# Designing a minibinder for a sigma-70 family factor

The target is a sigma-70 family RNA polymerase sigma factor from Actinomycetota.

Target sequence: MGRKVMGAGAKATQAQRLEESKLLQAVARGDMDALRRLYRSFERPLFSLGMRWLCDPQLAEELVQEVTFRIWRRAKSFDEARGAAGSWIFGVARNVASDLARARGRDPTPVADPPAREEPWDEDAAWRGWQLAQTLRRLSIQQQKVIELVYMVQMTQAEAAEVLGIPLGTVKTRLYHGLRRLRRELEGMGLMEEGRG

Starting binder: MKEKLEEIYERLEDLSEDELFKESLEIIKEIASQSKNEDFEEYSIALFEALWQEFSASKDKDFLLNFVMAFIKILMDIIELEKEEEE

Structure prediction before any mutation:
């Protein structure tokens, strides 16, 4: 029943949780490199949480920044025996979100909390999905237009070429590179490259 | 390919929003599991759920169905690219 999920998802999740705990403990000892690595692990879940709570991308970015500062200052209070590093960090994030909402005069009640969710919410997966969505928007405008016409509008490639006033070969090339870029993101490789800054 | 997309469309077109989400997830899992990359299915599901959450706020079921079909076709084309590059 849960074996397939446990074999693939549980193994990856357990390894990530162990690394996050090690990183948070290292941050508590003043290790700035551990903070940078931890940030890359939790930036996406934190942004997703900020979007759910605050419904504003700029406030979600502020939440990520403030949570990062609080992790640095409060990591010594983390007790591995009391819970996972991710749960501790999300507790900090909830407090930051409440503070940001109050400072801006917004209702602290989450606006975008969907009622149809039955299974436990996986904030890490949600953050990863939001980052992938942002990366897709960074495809070239030319690639985005061809992808939109072919997949959303459901034109043939020849029709898209006519509408855009470009050769059919150019449509094929833009689709190929756009799909290859998306494949790399879905294989996790684009996320590692995005860390260059 | 075209026949499979038409079969999928007929399967999805009359579903409620909740049924559409659940059935689409099952189809996406089936397609994405064909990739040899161990992370591809998990990331495809994560991307779909994030985009669904954004788009479902509009409550425009026709747009949601169109989005789902586009997402599925993109995944199928990516899987096809993967197979072609291995040969």
């Amino acid at each position: 029943m849960g074996r397939k999920v446990m074999g693939a998802g549980a193994k990856a999740t357990q390894a990530q949780r162990l690394e996050e705990s090690k990183l948070l403990q290292a941050v508590a000892r003043g290790d700035m490199d551990a903070l940078r690595r931890l940030y890359r692990s939790f930036e996406r879940p934190l942004f997703s949480l900020g979007m759910r709570w605050l419904c504003d991308p700029q406030l979600a970015e502020e939440l990520v920044q403030e949570v990062t500062f609080r992790i640095w200052r409060r990591a010594k209070s983390f007790d591995e025996a009391r819970g996972a590093a991710g749960s501790w960090i999300f507790g900090v994030a909830r407090n930051v979100a409440s503070d940001l909402a109050r400072a801006r005069g917004r209702d602290p009640t989450p606006v975008a909390d969907p009622p149809a969710r039955e299974e436990p919410w996986d904030e890490d997966a949600a953050w990863r999905g939001w980052q992938l969505a942002q990366t897709l928007r960074r495809l070239s405008i030319q690639q985005q237009k061809v992808i939109e016409l072919v997949y959303m509008v459901q034109m043939t490639q020849a029709e898209a070429a006519e509408v855009l006033g470009i050769p059919l070969g150019t449509v094929k090339t833009r689709l190929y590179h756009g799909l290859r870029r998306l494949r790399r993101e879905l294989e996790g490789m684009g996320l590692m490259e995005e860390g260059r800054g | 390919m075209k026949e499979k997309l038409e079969e999928i469309y007929e399967r999805l077109e009359d579903l409620s929003e909740d049924e559409l989400f659940k059935e689409s997830l099952e189809i996406i899992k089936e397609i994405a599991s064909q990739s040899k990359n161990e992370d591809f299915e998990e990331y495809s599901i994560a991307l779909f759920e994030a985009l669904w959450q954004e788009f479902s706020a509009s409550k425009d079921k026709d747009f949601l169905l169109n989005f789902v079909m586009a997402f599925i076709k993109i995944l199928m084309d990516i899987i096809e690219l993967e197979k072609e590059e291995e040969e």

All structures and effects on binding here are computed predictions, not measurements.

## Helix 3 and the target's hydrophobic face

Step 1 combines the binder mutations D39K, A50Y and N66Y, and predicted affinity is about level with the start. Tyr50 keeps alanine's contacts with target Gly129 and Trp130 and adds Ala133. In helix 4, Tyr66 loses asparagine's hydrogen bonds to target Gln154 and the Met152 backbone. The pose shifts, and gain and loss may cancel. The starting design remains the parent.

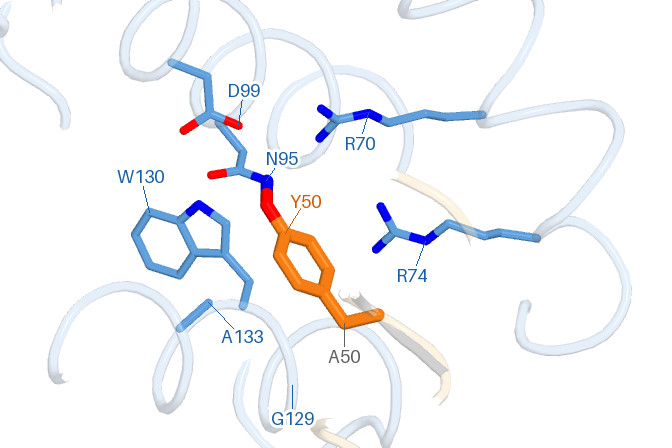
A50Y near target Gly129, Trp130 and Ala133, with the old binder laid onto the new pose (old side chain gray, new orange, target blue). Here and below, any dashes link polar atoms that lie close in one sampled model; the text follows the consensus of the predictions, so the two can differ.

Step 2, with Y43E, L47V and N66Q, is predicted to hurt binding badly. The parent's Tyr43 and Leu47 both lie against target Leu132 and Leu186. A charge and a shorter side chain probably cover these leucines poorly, but the variant cannot be placed reliably enough to tell.

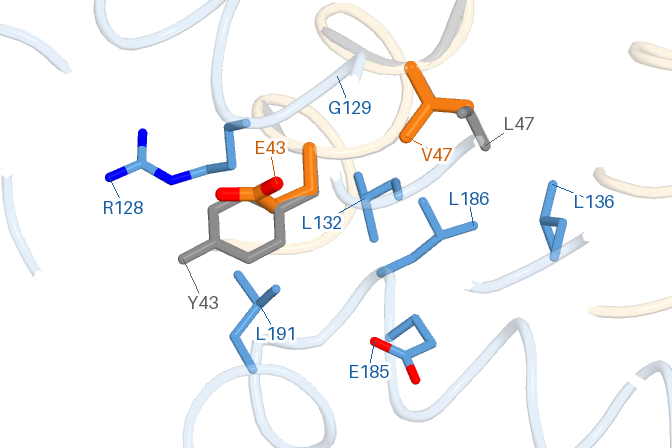
Y43E and L47V laid onto the parent's pose, near target Leu132, Leu136 and Leu186.

In step 3, with D18K, D39T, A50Y and Q53N, predicted binding goes up. Thr39 hydrogen-bonds to the backbone of target Leu186 and Glu187, which aspartate only grazed. Tyr50 extends to target Pro57 and Ala133, Asn53 settles against target Trp121, and Lys18 makes no lasting contact. A50Y also appeared in step 1, so it does not guarantee a gain. This variant becomes the parent.

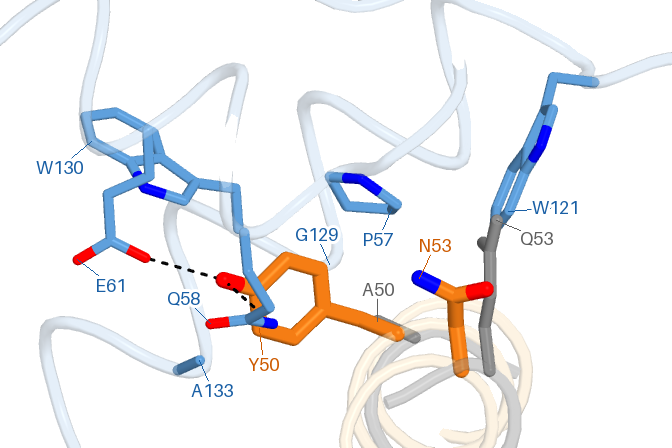
A50Y and Q53N with target Pro57, Trp121, Gly129, Trp130 and Ala133.

Step 4 introduces N37Y, Y43D and L75M, and modelled affinity falls. Asp43 trades tyrosine's hydrogen bond to target Arg128 for a salt bridge and loses target Gly188, while the pose shifts. The ion pair may not repay putting a carboxylate beside leucines. Tyr37 retains the contact with target Glu187, and position 75 loses only a glancing one.

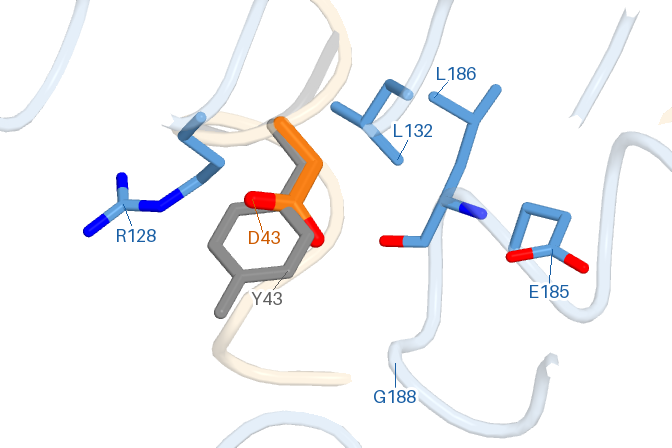
Y43D near target Arg128, Leu132 and Leu186, with the old binder laid onto the new pose.

Binding after step 5's Y50F, L51F and A70P is predicted to be weaker. Phe50 loses target Pro57, while Phe51 picks up target Ala133. Pro70 still touches target Tyr151 and Met152, but proline lacks the amide hydrogen a helix needs. Distortion could explain why the pose moves and binder Phe63 and Asn66 lose their contacts with Met152.

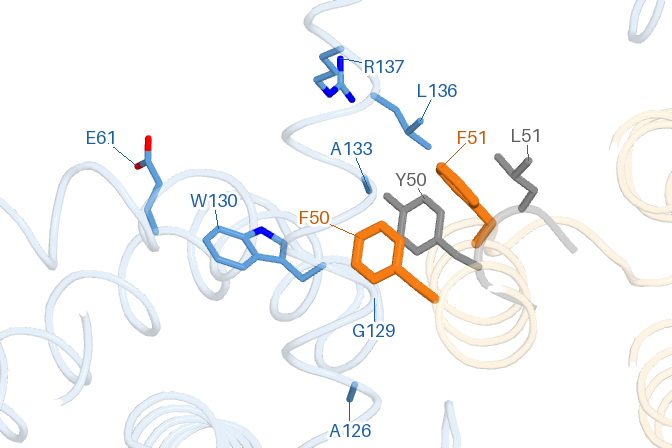
Y50F and L51F near target Trp130, Ala133 and Leu136.

Step 6, the variant with A46I, E54V and F67Y, gives a predicted gain in affinity. Ile46 offers target Arg128 more hydrocarbon than alanine did. Val54 gives up a salt bridge with target Arg137 to rest on target Pro57, while position 67 still only brushes target Met152. Binder Phe40 gains target Arg183, though Thr39 loses its bond to Leu186. Better nonpolar packing is a plausible cause, with no single mutation isolated. All three are carried into the new parent.

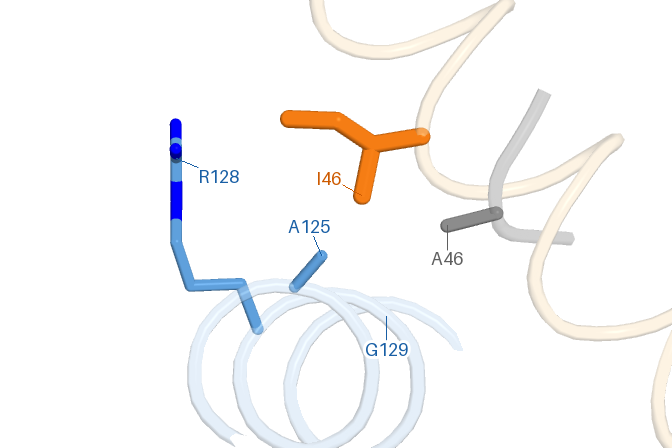
A46I beside target Ala125, Arg128 and Gly129.

## Helix 4 and the interface rim

Step 7, with V54Y, K59I, K73R and L75F, is expected to hurt binding. Tyr54 contacts target Pro57 as valine did, and Arg73 adds a hydrogen bond to the backbone of target Val150. Ile59 and Phe75 contribute little contact, and binder Tyr67 replaces Phe63 against target Met152. These changes do not explain the decline.

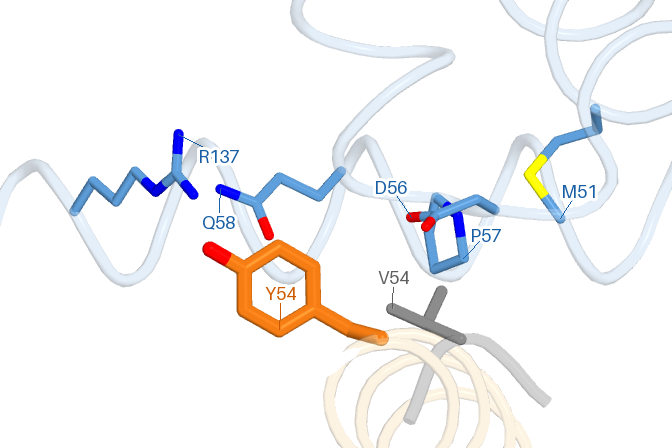
V54Y near target Pro57, Gln58 and Arg137.

With N66Q, L81M and E82M in step 8, predicted binding stays about where it was. Gln66 keeps the backbone hydrogen bond to target Met152 but loses Gln154. Met81 adds target Arg180 to leucine's contacts. Met82 removes a negative charge near target Glu187 and lies against it and Arg183. Binder Thr39, however, loses its hydrogen bond to Glu187. The trade appears even, and the parent stays.

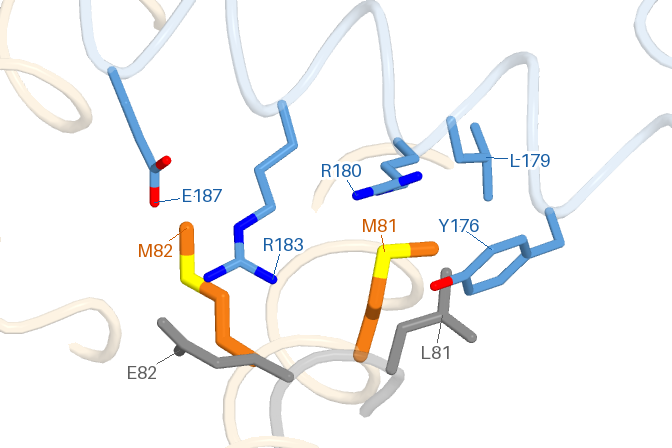
L81M and E82M with target Tyr176, Leu179, Arg180, Arg183 and Glu187.

## Helix 3 side chains and their neighbours

Step 9 brings Y43F, I46R, L75M and E85D, and computed affinity drops sharply. Arg46 puts a positive charge near target Arg128, where isoleucine had packed, and binder Glu42 loses its salt bridge to that arginine. Repulsion is a likely contributor. Phe43 keeps target Leu132 and Leu186 but loses Glu187, Gly188 and Leu191, and the shorter Asp85 no longer hydrogen-bonds to target Tyr176.

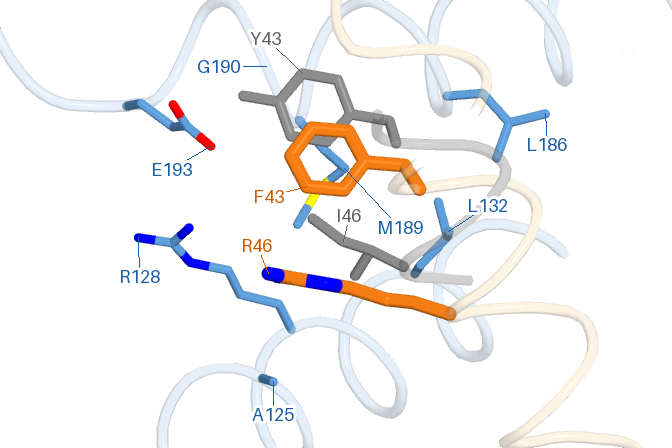
Y43F and I46R near target Ala125, Arg128, Leu132 and Leu186.

After Y43W, Y50L and N53R in step 10, modelled binding is much weaker. Leu50 hardly reaches target Gly129, leaving the Trp130 and Ala133 surface that tyrosine covered. Arg53 approaches the like-charged target Arg117. The bulkier Trp43 stays on target Leu132 and Leu186 but may crowd binder Leu47, which loses target Ala133 and Leu186.

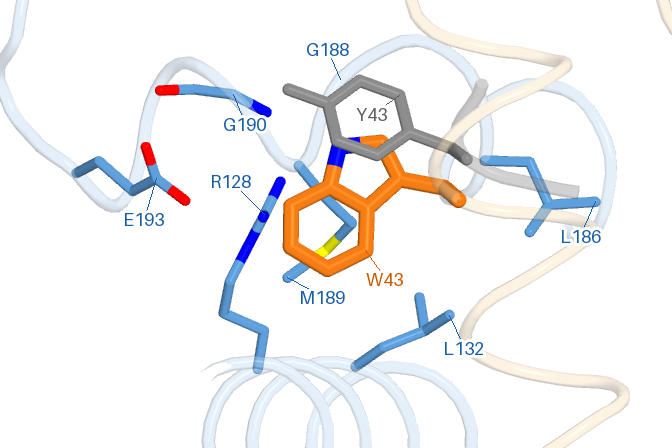
Y43W near target Arg128, Leu132, Leu186 and Met189.

Step 11 combines F40D, I46T and N53L for a large predicted loss. No dependable pose emerges, so only the old contacts offer clues. Phe40 lay against target Arg183 and Leu186, and Ile46 against target Arg128. Both replacements remove nonpolar surface, and Asp40 may also be repelled by target Glu187.

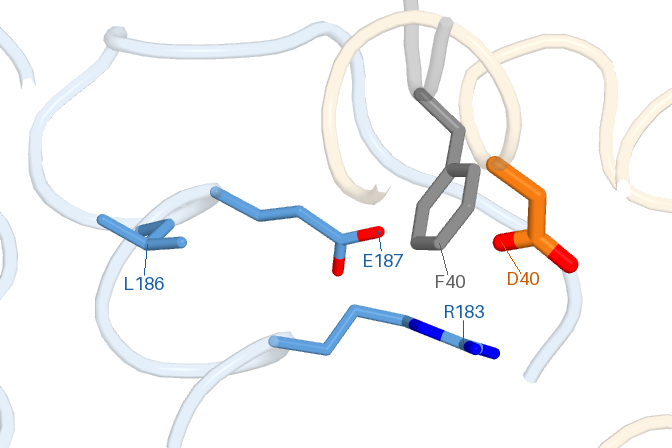
F40D near target Arg183, Leu186 and Glu187.

Step 12, with N37K, T39F, F40E and L47N, looks very harmful to predicted binding, and its placement is uncertain. Phenylalanine has no hydroxyl to replace Thr39's, and position 40 again turns acidic. Asn47 substitutes a polar amide for the leucine that sat among target Leu132, Ala133, Leu136 and Leu186, probably a costly exchange.

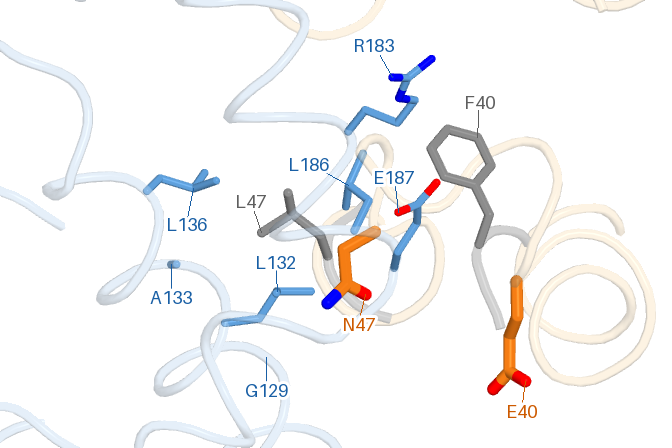
L47N and F40E laid onto the parent's pose, near target Leu132, Leu136, Arg183 and Leu186.

In step 13, with F40I, L47N, A70G and E82R, expected binding goes far down, again without a trustworthy pose. Position 40 stays hydrophobic this time, which casts suspicion on the repeated L47N. Yet Gly70 also removes the methyl that touched target Tyr151 and Met152 and may loosen helix 4, so the cause remains open.

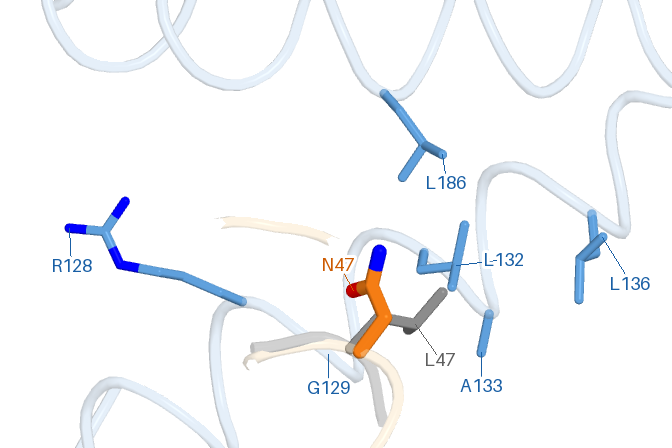
L47N among target Leu132, Ala133, Leu136 and Leu186.

Step 14 installs S44W, Y50W and K73Y, and predicted affinity falls steeply. Trp44 gains packing against target Leu182 and Leu186, and Tyr73 keeps lysine's contact with target Tyr151. Trp50 hydrogen-bonds to the backbone of target Ala126 but leaves Trp130. Binder Thr39 loses its hydrogen bond and Tyr43 slips off target Glu187 and Gly188, suggesting that the added bulk displaces established contacts.

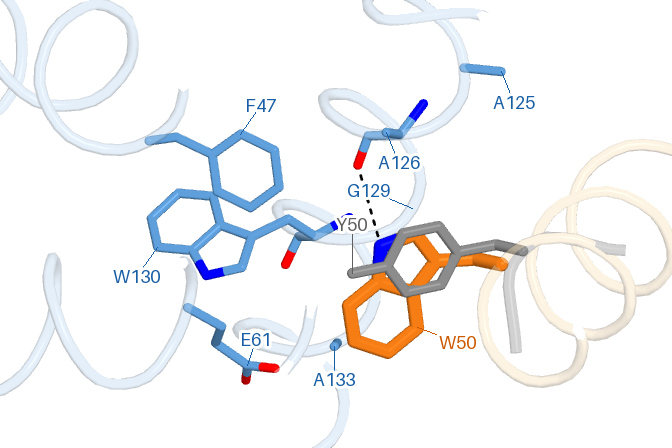
Y50W near target Ala126, Gly129, Trp130 and Ala133.

## Contacts with the target's arginines

Binding after step 15's F40M, E42N, N53E and E85D is computed to be weaker. Neutral Asn42 loses the salt bridge to target Arg128, and Met40 keeps target Leu186 but not Arg183. Asp85 retains its salt bridges to target Arg180 and Arg183 but again misses Tyr176. Glu53's new contact with target Trp121 apparently does not compensate.

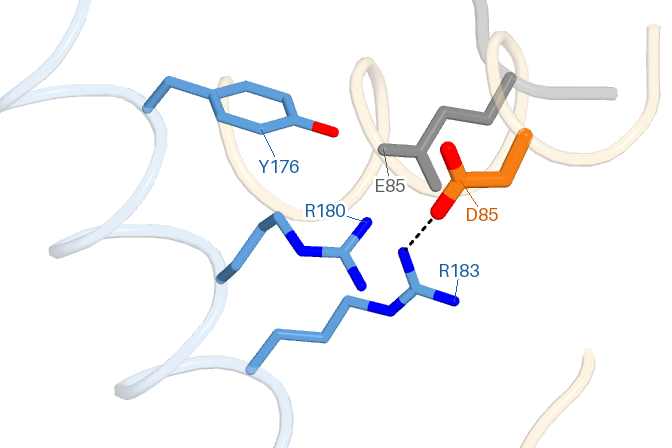
E85D with target Tyr176, Arg180 and Arg183.

## What this target wants

The best design is the step 6 variant, carrying D18K, D39T, A46I, A50Y, Q53N, E54V and F67Y. It is predicted to bind far better than the start, with a confidently modelled interface.

Final binder: MKEKLEEIYERLEDLSEKELFKESLEIIKEIASQSKNETFEEYSIILFEYLWNVFSASKDKDFLLNYVMAFIKILMDIIELEKEEEE

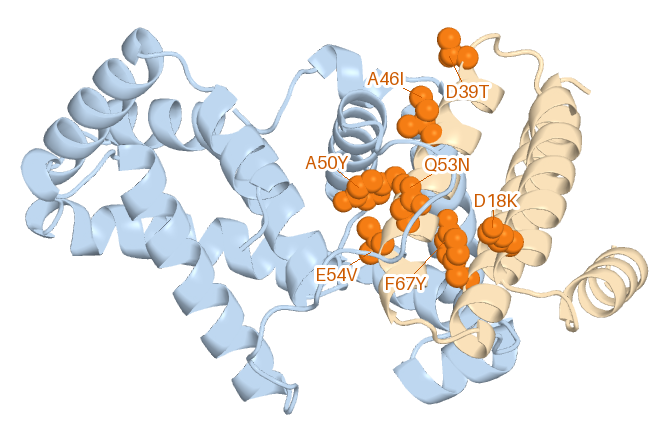
The final complex, with the target pale blue, the binder pale orange and the side chains that differ from the start as orange spheres.

Mutations came in groups, so preferences at single positions are inferences. On binder helix 3, the predictions favor Phe40, Tyr43 and Leu47 over the target's hydrophobic patch around Leu132 and Leu186. They also favor Tyr50 across target Gly129, Trp130 and Ala133, and compact nonpolar residues at 46 and 54 against target Arg128 and Pro57. Thr39 supplies a backbone hydrogen bond, and Glu42 pairs with Arg128.

On helix 4, the favored design keeps Phe63, Ala70, Lys73, Ile74 and Asp77 around target Tyr151 and Met152, with an amide at 66 to hydrogen-bond there. Ile78 and Leu81 cover target Leu179, and Glu85 is long enough to reach target Tyr176 as well as Arg180 and Arg183.

The predictions argue against acids at binder positions 40 and 43, smaller or polar residues at 47, arginine at 46 or 53 near the target's own arginines, proline or glycine at 70, and tryptophan at 43, 44 or 50.